# Designing a Minibinder for Ribosomal Protein S9

An arginine projects from a strand in this binding site, offering a long stem to pack against and a charged tip to pair with. It belongs to 30S ribosomal protein S9 from Candidatus Parvarchaeota, the target of a 94-residue minibinder.

Target sequence: MSKVNVFTAKRKTTVARGVIEQGDGSVYINSKSLDAYNDKLFKMMVTEPIILSGDTYKKYSFKIFVTGGGNMARATAVRAVIAKALSSKEKSLRKVFLSYDRTLLVDDKRVTEPQKPYRSAARALKQTSYR

Starting binder: SVMERFMEELDAVLVAVWLAYYDAMDRSRATRDLEERRRISAEFRAKHEEALRKLEALRRKYKSEEAREEIDIVEHMANEMMADVEGMVRELEQ

Co-folded model of the target and the binder:
Amino acid sequence: MSKVNVFTAKRKTTVARGVIEQGDGSVYINSKSLDAYNDKLFKMMVTEPIILSGDTYKKYSFKIFVTGGGNMARATAVRAVIAKALSSKEKSLRKVFLSYDRTLLVDDKRVTEPQKPYRSAARALKQTSYR
Amino acid sequence: SVMERFMEELDAVLVAVWLAYYDAMDRSRATRDLEERRRISAEFRAKHEEALRKLEALRRKYKSEEAREEIDIVEHMANEMMADVEGMVRELEQ
């Protein structure tokens, strides 16, 4: 049985776990394609690490299961799983994610209390438009 | 460490039932035949029961409160997966 790396992010009562595999950039959350989700804010948050990765994400597929919590906590946990998985495959993305929002990679308790994470950069990028 | 070893064992249980769940859901979505969905659900139920047995074995092996909490989370996830697969059957059982 080959070893599979499971990436985990927790936010209060919310737990997200995911795996990354070779793929075409697809993201599935609880067996449902991200594109099929109707909550625009949820989708925007989950898409943040994808946009920040440029074309890197297109080499992979993400299968994520999330439980507990409210919609925003779920989005935060899911996006962290994606960021951790991408960083494991492409180390240069770690610095990009930390510059955008430390919570993409540093999740649960012992959170450092950064004074002012700089996080406005990627929001201005156009995004979306995935057919 | 003991906790690292535990998490590796727990993750192995989760991944196994999780991959089976994605396969079951994909196959269920691909058919409108009620009997085929029932067959898929029964196949997944066996995987779900195996996962539950492995989780119980982990409860006997790892007694800490921390391990118990992590096992409870995975069990809840597995039960949600079973409910989703059974829901595909109920969708056609009008």
């Amino acid at each position: 049985m080959s070893k599979v790396n499971v990436f985990t992010a927790k936010r209060k009562t919310t737990v997200a776990r995911g795996v990354i595999e070779q793929g075409d950039g697809s993201v599935y959350i609880n067996s449902k394609s991200l594109d099929a989700y109707n909550d625009k804010l949820f989708k925007m948050m989950v898409t943040e690490p994808i946009i920040l990765s440029g074309d890197t994400y297109k080499k992979y597929s993400f299968k994520i299961f999330v439980t507990g919590g409210g919609n925003m906590a779920r989005a935060t946990a899911v996006r962290a799983v994606i960021a951790k998985a991408l960083s494991s495959k492409e180390k240069s993305l770690r610095k990009v994610f930390l510059s955008y929002d430390r919570t993409l990679l540093v999740d649960d308790k012992r959170v450092t209390e950064p004074q002012k994470p700089y996080r406005s950069a990627a929001r201005a990028l156009k995004q979306t438009s995935y057919r | 460490s003991v906790m690292e070893r535990f998490m590796e064992e727990l993750d192995a249980v989760l991944v196994a039932v999780w991959l089976a769940y994605y396969d079951a859901m994909d196959r269920s979505r691909a058919t409108r035949d009620l009997e085929e969905r029932r067959r898929i659900s029964a196949e997944f139920r066996a995987k779900h029961e195996e996962a539950l047995r492995k989780l119980e074995a982990l409860r006997r092996k790892y007694k800490s409160e921390e391990a118990r909490e992590e096992i409870d989370i995975v069990e809840h996830m597995a039960n949600e997966m079973m409910a989703d697969v059974e829901g595909m059957v109920r969708e056609l059982e009008q």

Binder helix 1 initially reaches from target V4 and V6, past that arginine, R17, to the loop at N30 and S31. Helix 3 meets target K10, V15, R17, F65 and T67. Each mutant is built from the best design so far, the incumbent, and compared with it. All structures and outcomes here are computed, not measured in a laboratory.

## Helix 1 beside target R17

What happens when the binder takes L14→Y + Y21→T?

Result: The pair is predicted to weaken binding. Binder L14 rests against target R17, while Y21 touches target S31 and F65 and hydrogen-bonds to the N30 backbone. Threonine probably cannot span that distance, but the mutant has no reliable modelled placement, and neither mutation can be blamed alone.

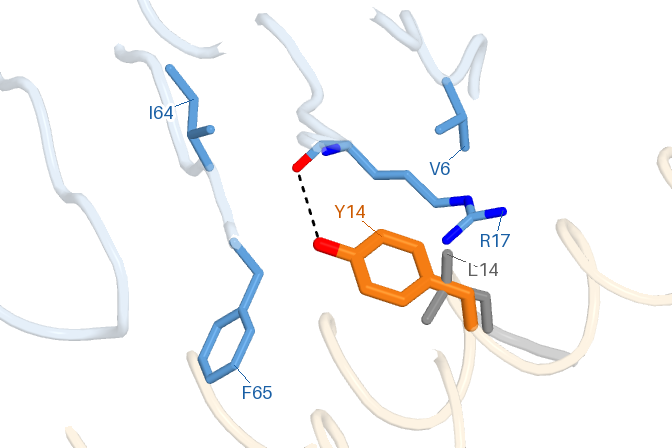
Binder L14→Y, with the old side chain gray, the new one orange, and target V6, R17, I64 and F65 blue. Throughout, dashed lines are the polar contacts of just the one model drawn; a bond that most other predictions lack is treated as absent in the text.

How does L14→F fare on its own?

Result: It is predicted to strengthen binding, and this mutant becomes the incumbent. Where leucine touches only target R17, phenylalanine also reaches V6. A broad ring plausibly bridges the valine and the arginine's stem, outweighing binder W18's lost packing against target R17 and G18.

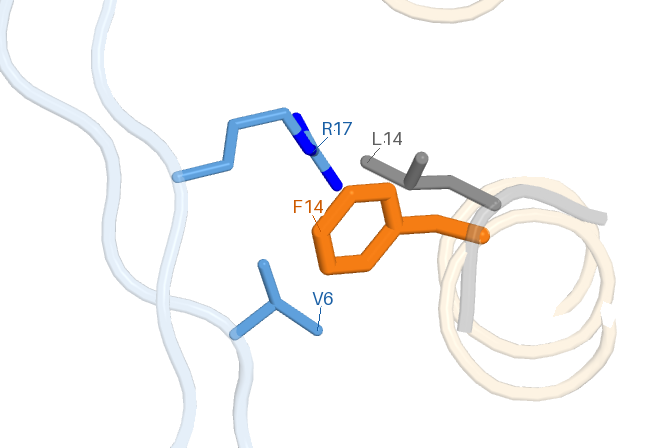
Binder L14→F beside target V6 and R17.

What follows from V15→W + M25→L?

Result: This mutant is predicted to destabilize the complex severely, so the incumbent stays. Binder V15 normally meets target V4, and M25 meets target S31; the mutant finds no convincing fit. Tryptophan may be too bulky for valine's place, although the leucine could contribute.

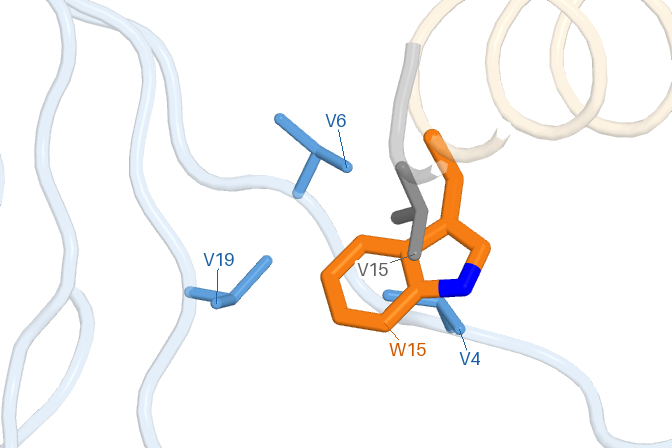
Binder V15→W with target V4, V6 and V19.

## Across the target's strands and S31 loop

What is the effect of Y22→M + E80→F?

Result: Together they are predicted to weaken binding. Binder Y22 lies against target Y28 and S31, whereas methionine keeps no lasting contact. Binder F80 touches target F65 and T67 but cannot make glutamate's hydrogen bond to T67, and binder H76 loses its own bond there. Either mutation could explain the decline, which comes despite binder W18 regaining target G18.

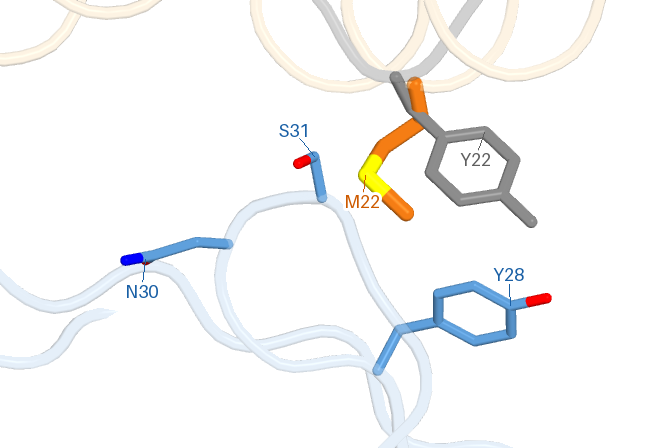
Binder Y22→M near target Y28, N30 and S31.

How does F14→M compare with the incumbent?

Result: Methionine is predicted to destabilize the complex. The ring's contacts with target V6 and R17 give way to an uncertain binding arrangement. Hydrophobicity alone seems insufficient here, and a flat, rigid side chain may fit better than a flexible one.

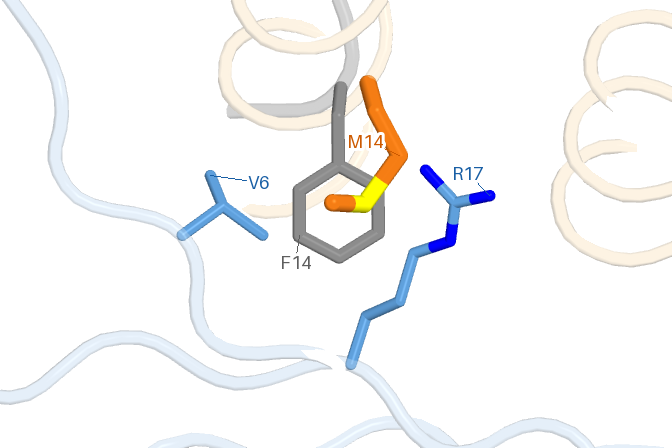
Binder F14→M with target V6 and R17.

What does M25→N do?

Result: Predicted binding is essentially unchanged, and the incumbent keeps M25. Asparagine replaces packing against target S31 with a hydrogen bond to it. This small polar residue apparently accepts either kind of partner.

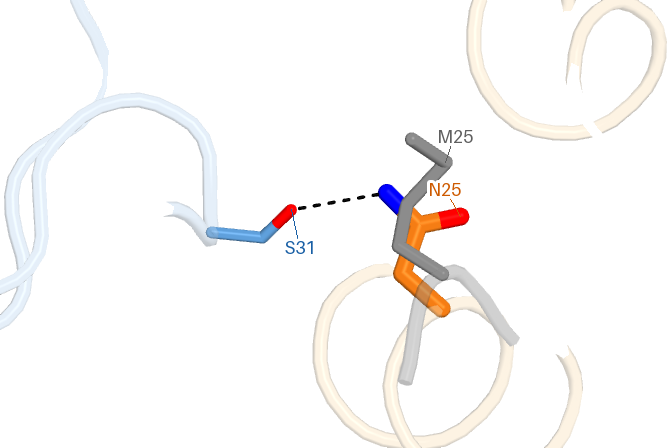
Binder M25→N next to target S31.

What comes of reversing a charge with D84→R?

Result: The reversal is predicted to weaken binding sharply. Binder D84 only grazes target F65, so lost contacts do not explain why the mutant cannot be placed reliably. A long, positive side chain might crowd the interface or repel nearby target R74.

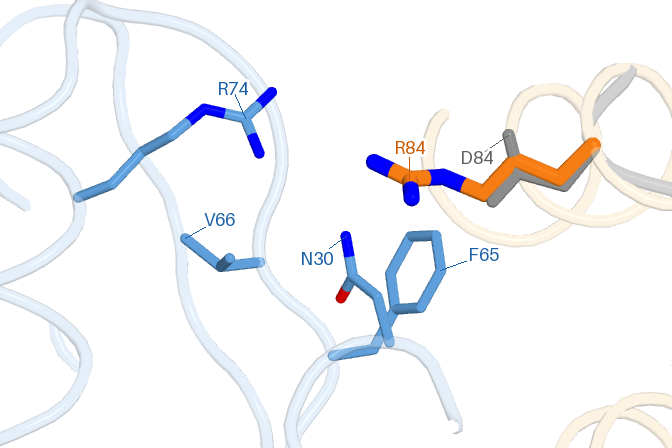
Binder D84→R, overlaid on the incumbent's pose, with target N30, F65, V66 and R74.

Where does V15→A + E70→Q leave the complex?

Result: These mutations are predicted to destabilize it. Binder V15's packing against target V4 dwindles to alanine's glancing contact with V4 and V6. Binder E70 forms salt bridges with target K10 and R17, while neutral glutamine merely brushes R17. Lost packing and lost charge pairing are both plausible causes.

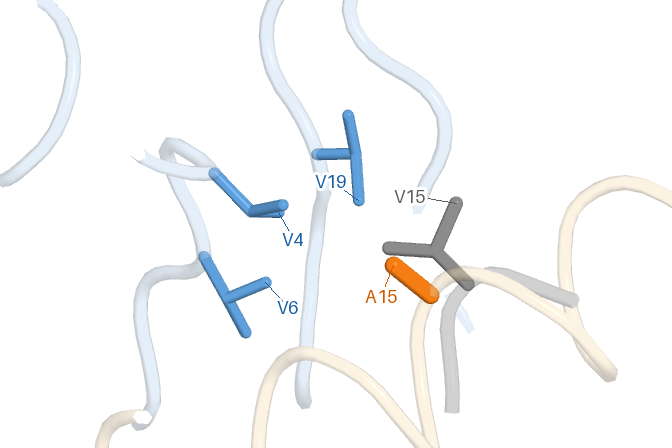
Binder V15→A with target V4, V6 and V19.

How does the interface respond to F14→I + E80→R?

Result: The combination is predicted to weaken binding greatly, and no dependable arrangement emerges. Isoleucine removes the ring lying against target V6 and R17. Arginine replaces a glutamate that touches target F65 and hydrogen-bonds to T67. As at binder position 84, positive charge near target R74 may be unwelcome, but its effect is not isolated.

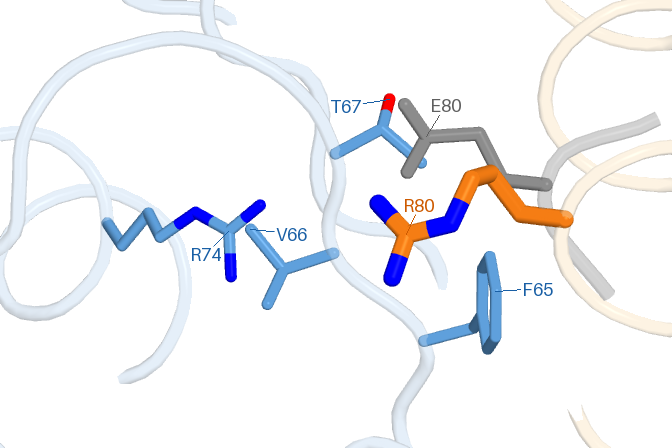
Binder E80→R with target F65, V66, T67 and R74.

What happens with a tyrosine on each of these helices, F14→Y + D84→Y?

Result: The pair is predicted to destabilize the complex. Binder Y14 retains target V6 and R17 and adds a hydrogen bond to the R17 backbone. Binder Y84 goes beyond aspartate's faint contact, packing against target F65 and bonding to N30. Meanwhile, binder Y22 loses target Y28. That loss may matter, but the contacts do not clearly explain the outcome.

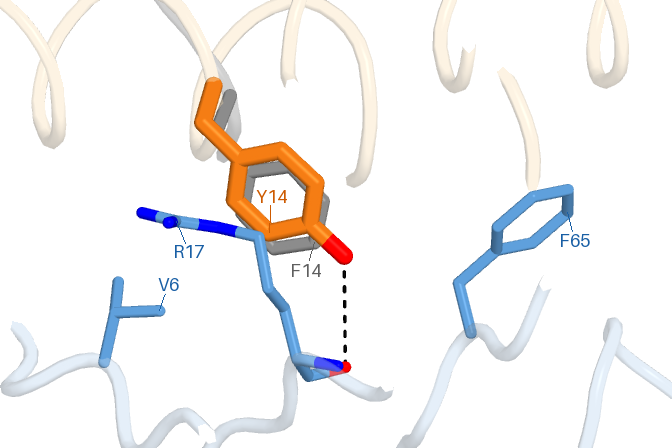
Binder F14→Y with target V6, R17 and F65.

What should we expect from R29→L + D84→P?

Result: This mutant is predicted to weaken binding drastically, and its position on the target is unresolved. Leucine cannot reproduce binder R29's hydrogen bonds to the side chain and backbone of target S31. Proline sacrifices little direct contact, but it lacks a backbone amide hydrogen and may distort helix 3.

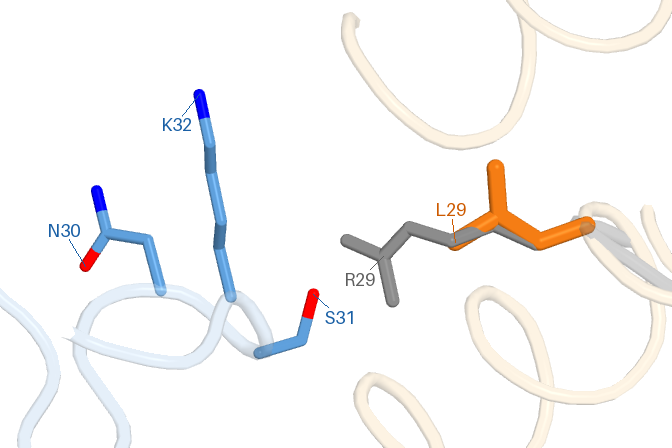
Binder R29→L, overlaid on the incumbent's pose, with target N30, S31 and K32.

How does F14→E + V15→M fare?

Result: It is predicted to destabilize the complex greatly, leaving no trustworthy fit. Glutamate could in principle pair with target R17, but it gives up the ring covering V6 and the arginine's stem. Methionine also alters the binder's surface facing target V4, so the damage could come from either position.

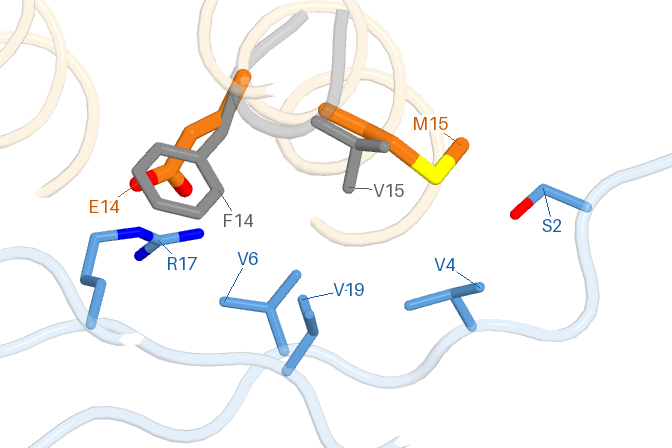
Binder F14→E + V15→M, overlaid on the incumbent's pose, with target S2, V4, V6, R17 and V19.

What is the effect of F14→L + Y21→F?

Result: The two are predicted to weaken binding severely, with no settled placement on the target. Restoring leucine alone would recreate the starting design, a smaller setback, so Y21→F probably adds to the cost. Phenylalanine keeps a ring for target S31 and F65 but lacks the hydroxyl to bond with the N30 backbone.

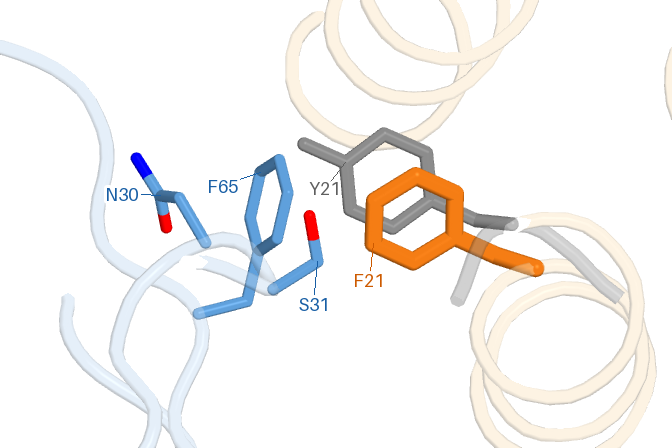
Binder Y21→F with target N30, S31 and F65.

## Polar contacts at target R17 and T67

What follows from D11→N + H76→R?

Result: The two are predicted to strengthen binding greatly, and both pass into the incumbent. Binder N11 still touches target V6 and exchanges aspartate's salt bridge with R17 for a hydrogen bond. Binder R76 keeps a hydrogen bond to target T67 without histidine's packing, while binder W18 gains a bond to the target K63 backbone. These modest exchanges do not readily explain so large a gain, and neither mutation earns separate credit.

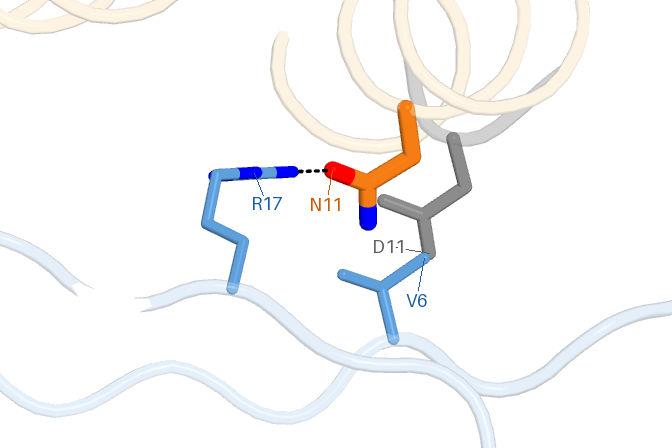
Binder D11→N beside target V6 and R17.

## Helix 1 from target V19 to the S31 loop

What happens with the neighbouring mutations W18→L + L19→F?

Result: They are predicted to stabilize the complex, and both are carried forward. Binder L18 retains target V19 but gives up tryptophan's contacts with K63. Binder position 19, previously without a steady partner, now lays a ring against both residues. Binder Y22 also gains a hydrogen bond to the target N30 backbone, and E70 regains a salt bridge with target R17. Sharing the packing between neighbours may help the helices settle.

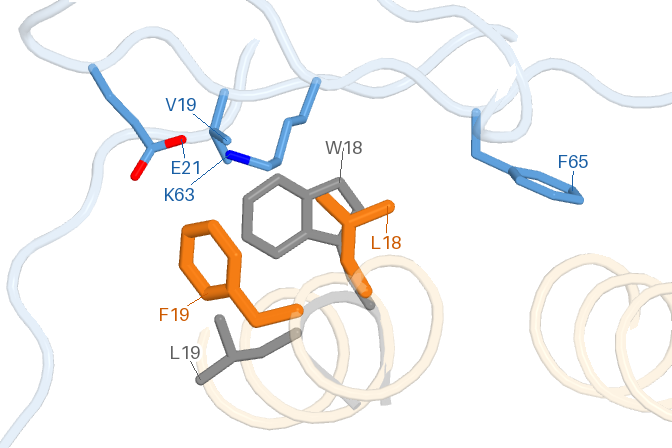
Binder W18→L + L19→F with target V19, E21, K63 and F65.

How does F14→Y + Y22→H compare?

Result: Predicted stability holds about level, and neither mutation is kept. Binder Y14 again preserves the ring's packing and bonds to the target R17 backbone. Binder H22 still touches target Y28, S31 and K63 but lacks tyrosine's backbone bonds to Y28, N30, S31 and I64. Binder R76 also loses a bond to the target T13 backbone. Gains may offset losses, or ring packing may supply most of what these positions need.

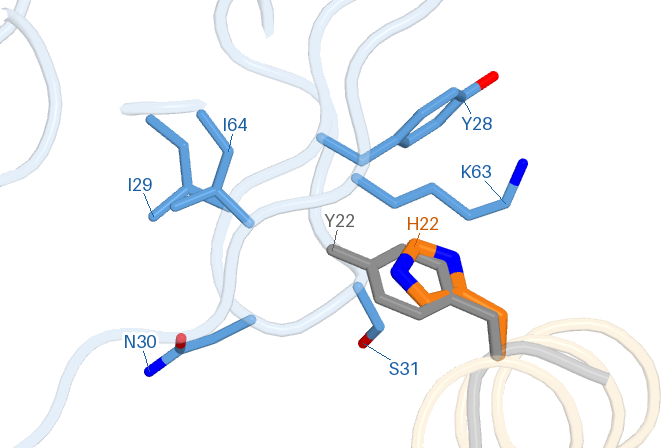
Binder Y22→H with target Y28, I29, N30, S31, K63 and I64.

What does Y22→A + E70→L do?

Result: It is predicted to weaken binding sharply, and the binder has no well-defined placement. Alanine removes both the ring and the hydroxyl that engage the target around S31. Leucine cannot form glutamate's salt bridges with target K10 and R17. Either loss could be costly.

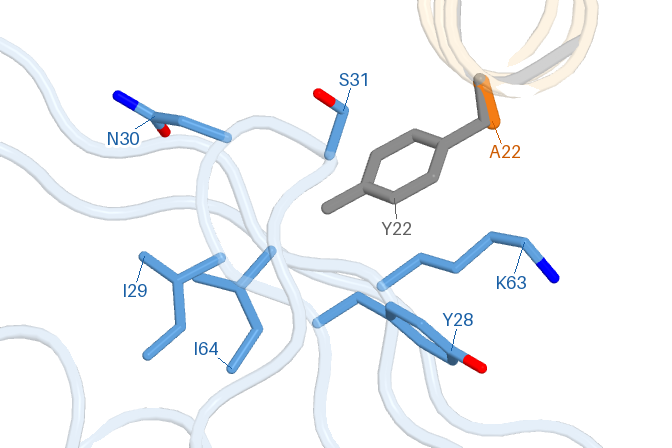
Binder Y22→A, overlaid on the incumbent's pose, with target Y28, N30, S31, K63 and I64.

What comes of reversing a charge with R29→E?

Result: Predicted binding stays about the same, and the incumbent retains R29. Glutamate loses arginine's packing and hydrogen bonds at target S31 without finding another partner, and binder R76 lets go of the target T13 backbone. Those contacts appear dispensable in this setting.

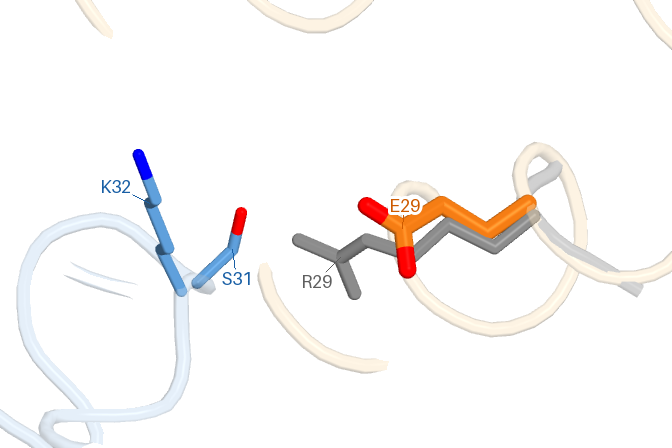
Binder R29→E near target S31 and K32.

## The whole interface

The best design carries D11→N + L14→F + W18→L + L19→F + H76→R, which together are predicted to strengthen binding greatly over the start.

Final binder: SVMERFMEELNAVFVAVLFAYYDAMDRSRATRDLEERRRISAEFRAKHEEALRKLEALRRKYKSEEAREEIDIVERMANEMMADVEGMVRELEQ

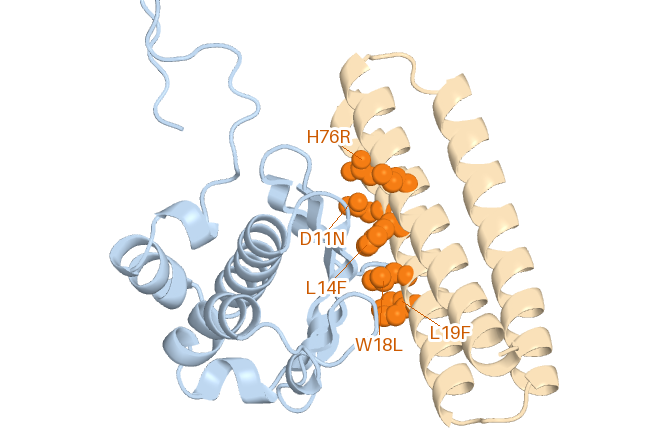
The final complex, with the target pale blue, the binder pale orange and side chains that differ from the start as orange spheres.

The predictions favor an aromatic ring at binder position 14, spanning target V6 and R17, with phenylalanine the best supported. They favor binder L18 with F19 over target V19 and K63, and binder N11 with R76 as hydrogen-bond partners for target R17 and T67, though each is supported only as a pair.

Around the target's S31 loop, the preference appears to be tyrosine at binder position 21 and a ring at 22, with more freedom at 25 and 29. Paired mutants also suggest keeping a compact valine at binder position 15, glutamate at 70 for target K10 and R17, and glutamate at 80 for target T67. Binder I73, M77 and M81 cover target V15 and F65 with hydrophobic side chains, but their importance is untested.

The predictions argue most directly against methionine at binder position 14 and arginine at 84. With less certainty, they discourage tryptophan at 15, positive charge at 80 and proline within helix 3.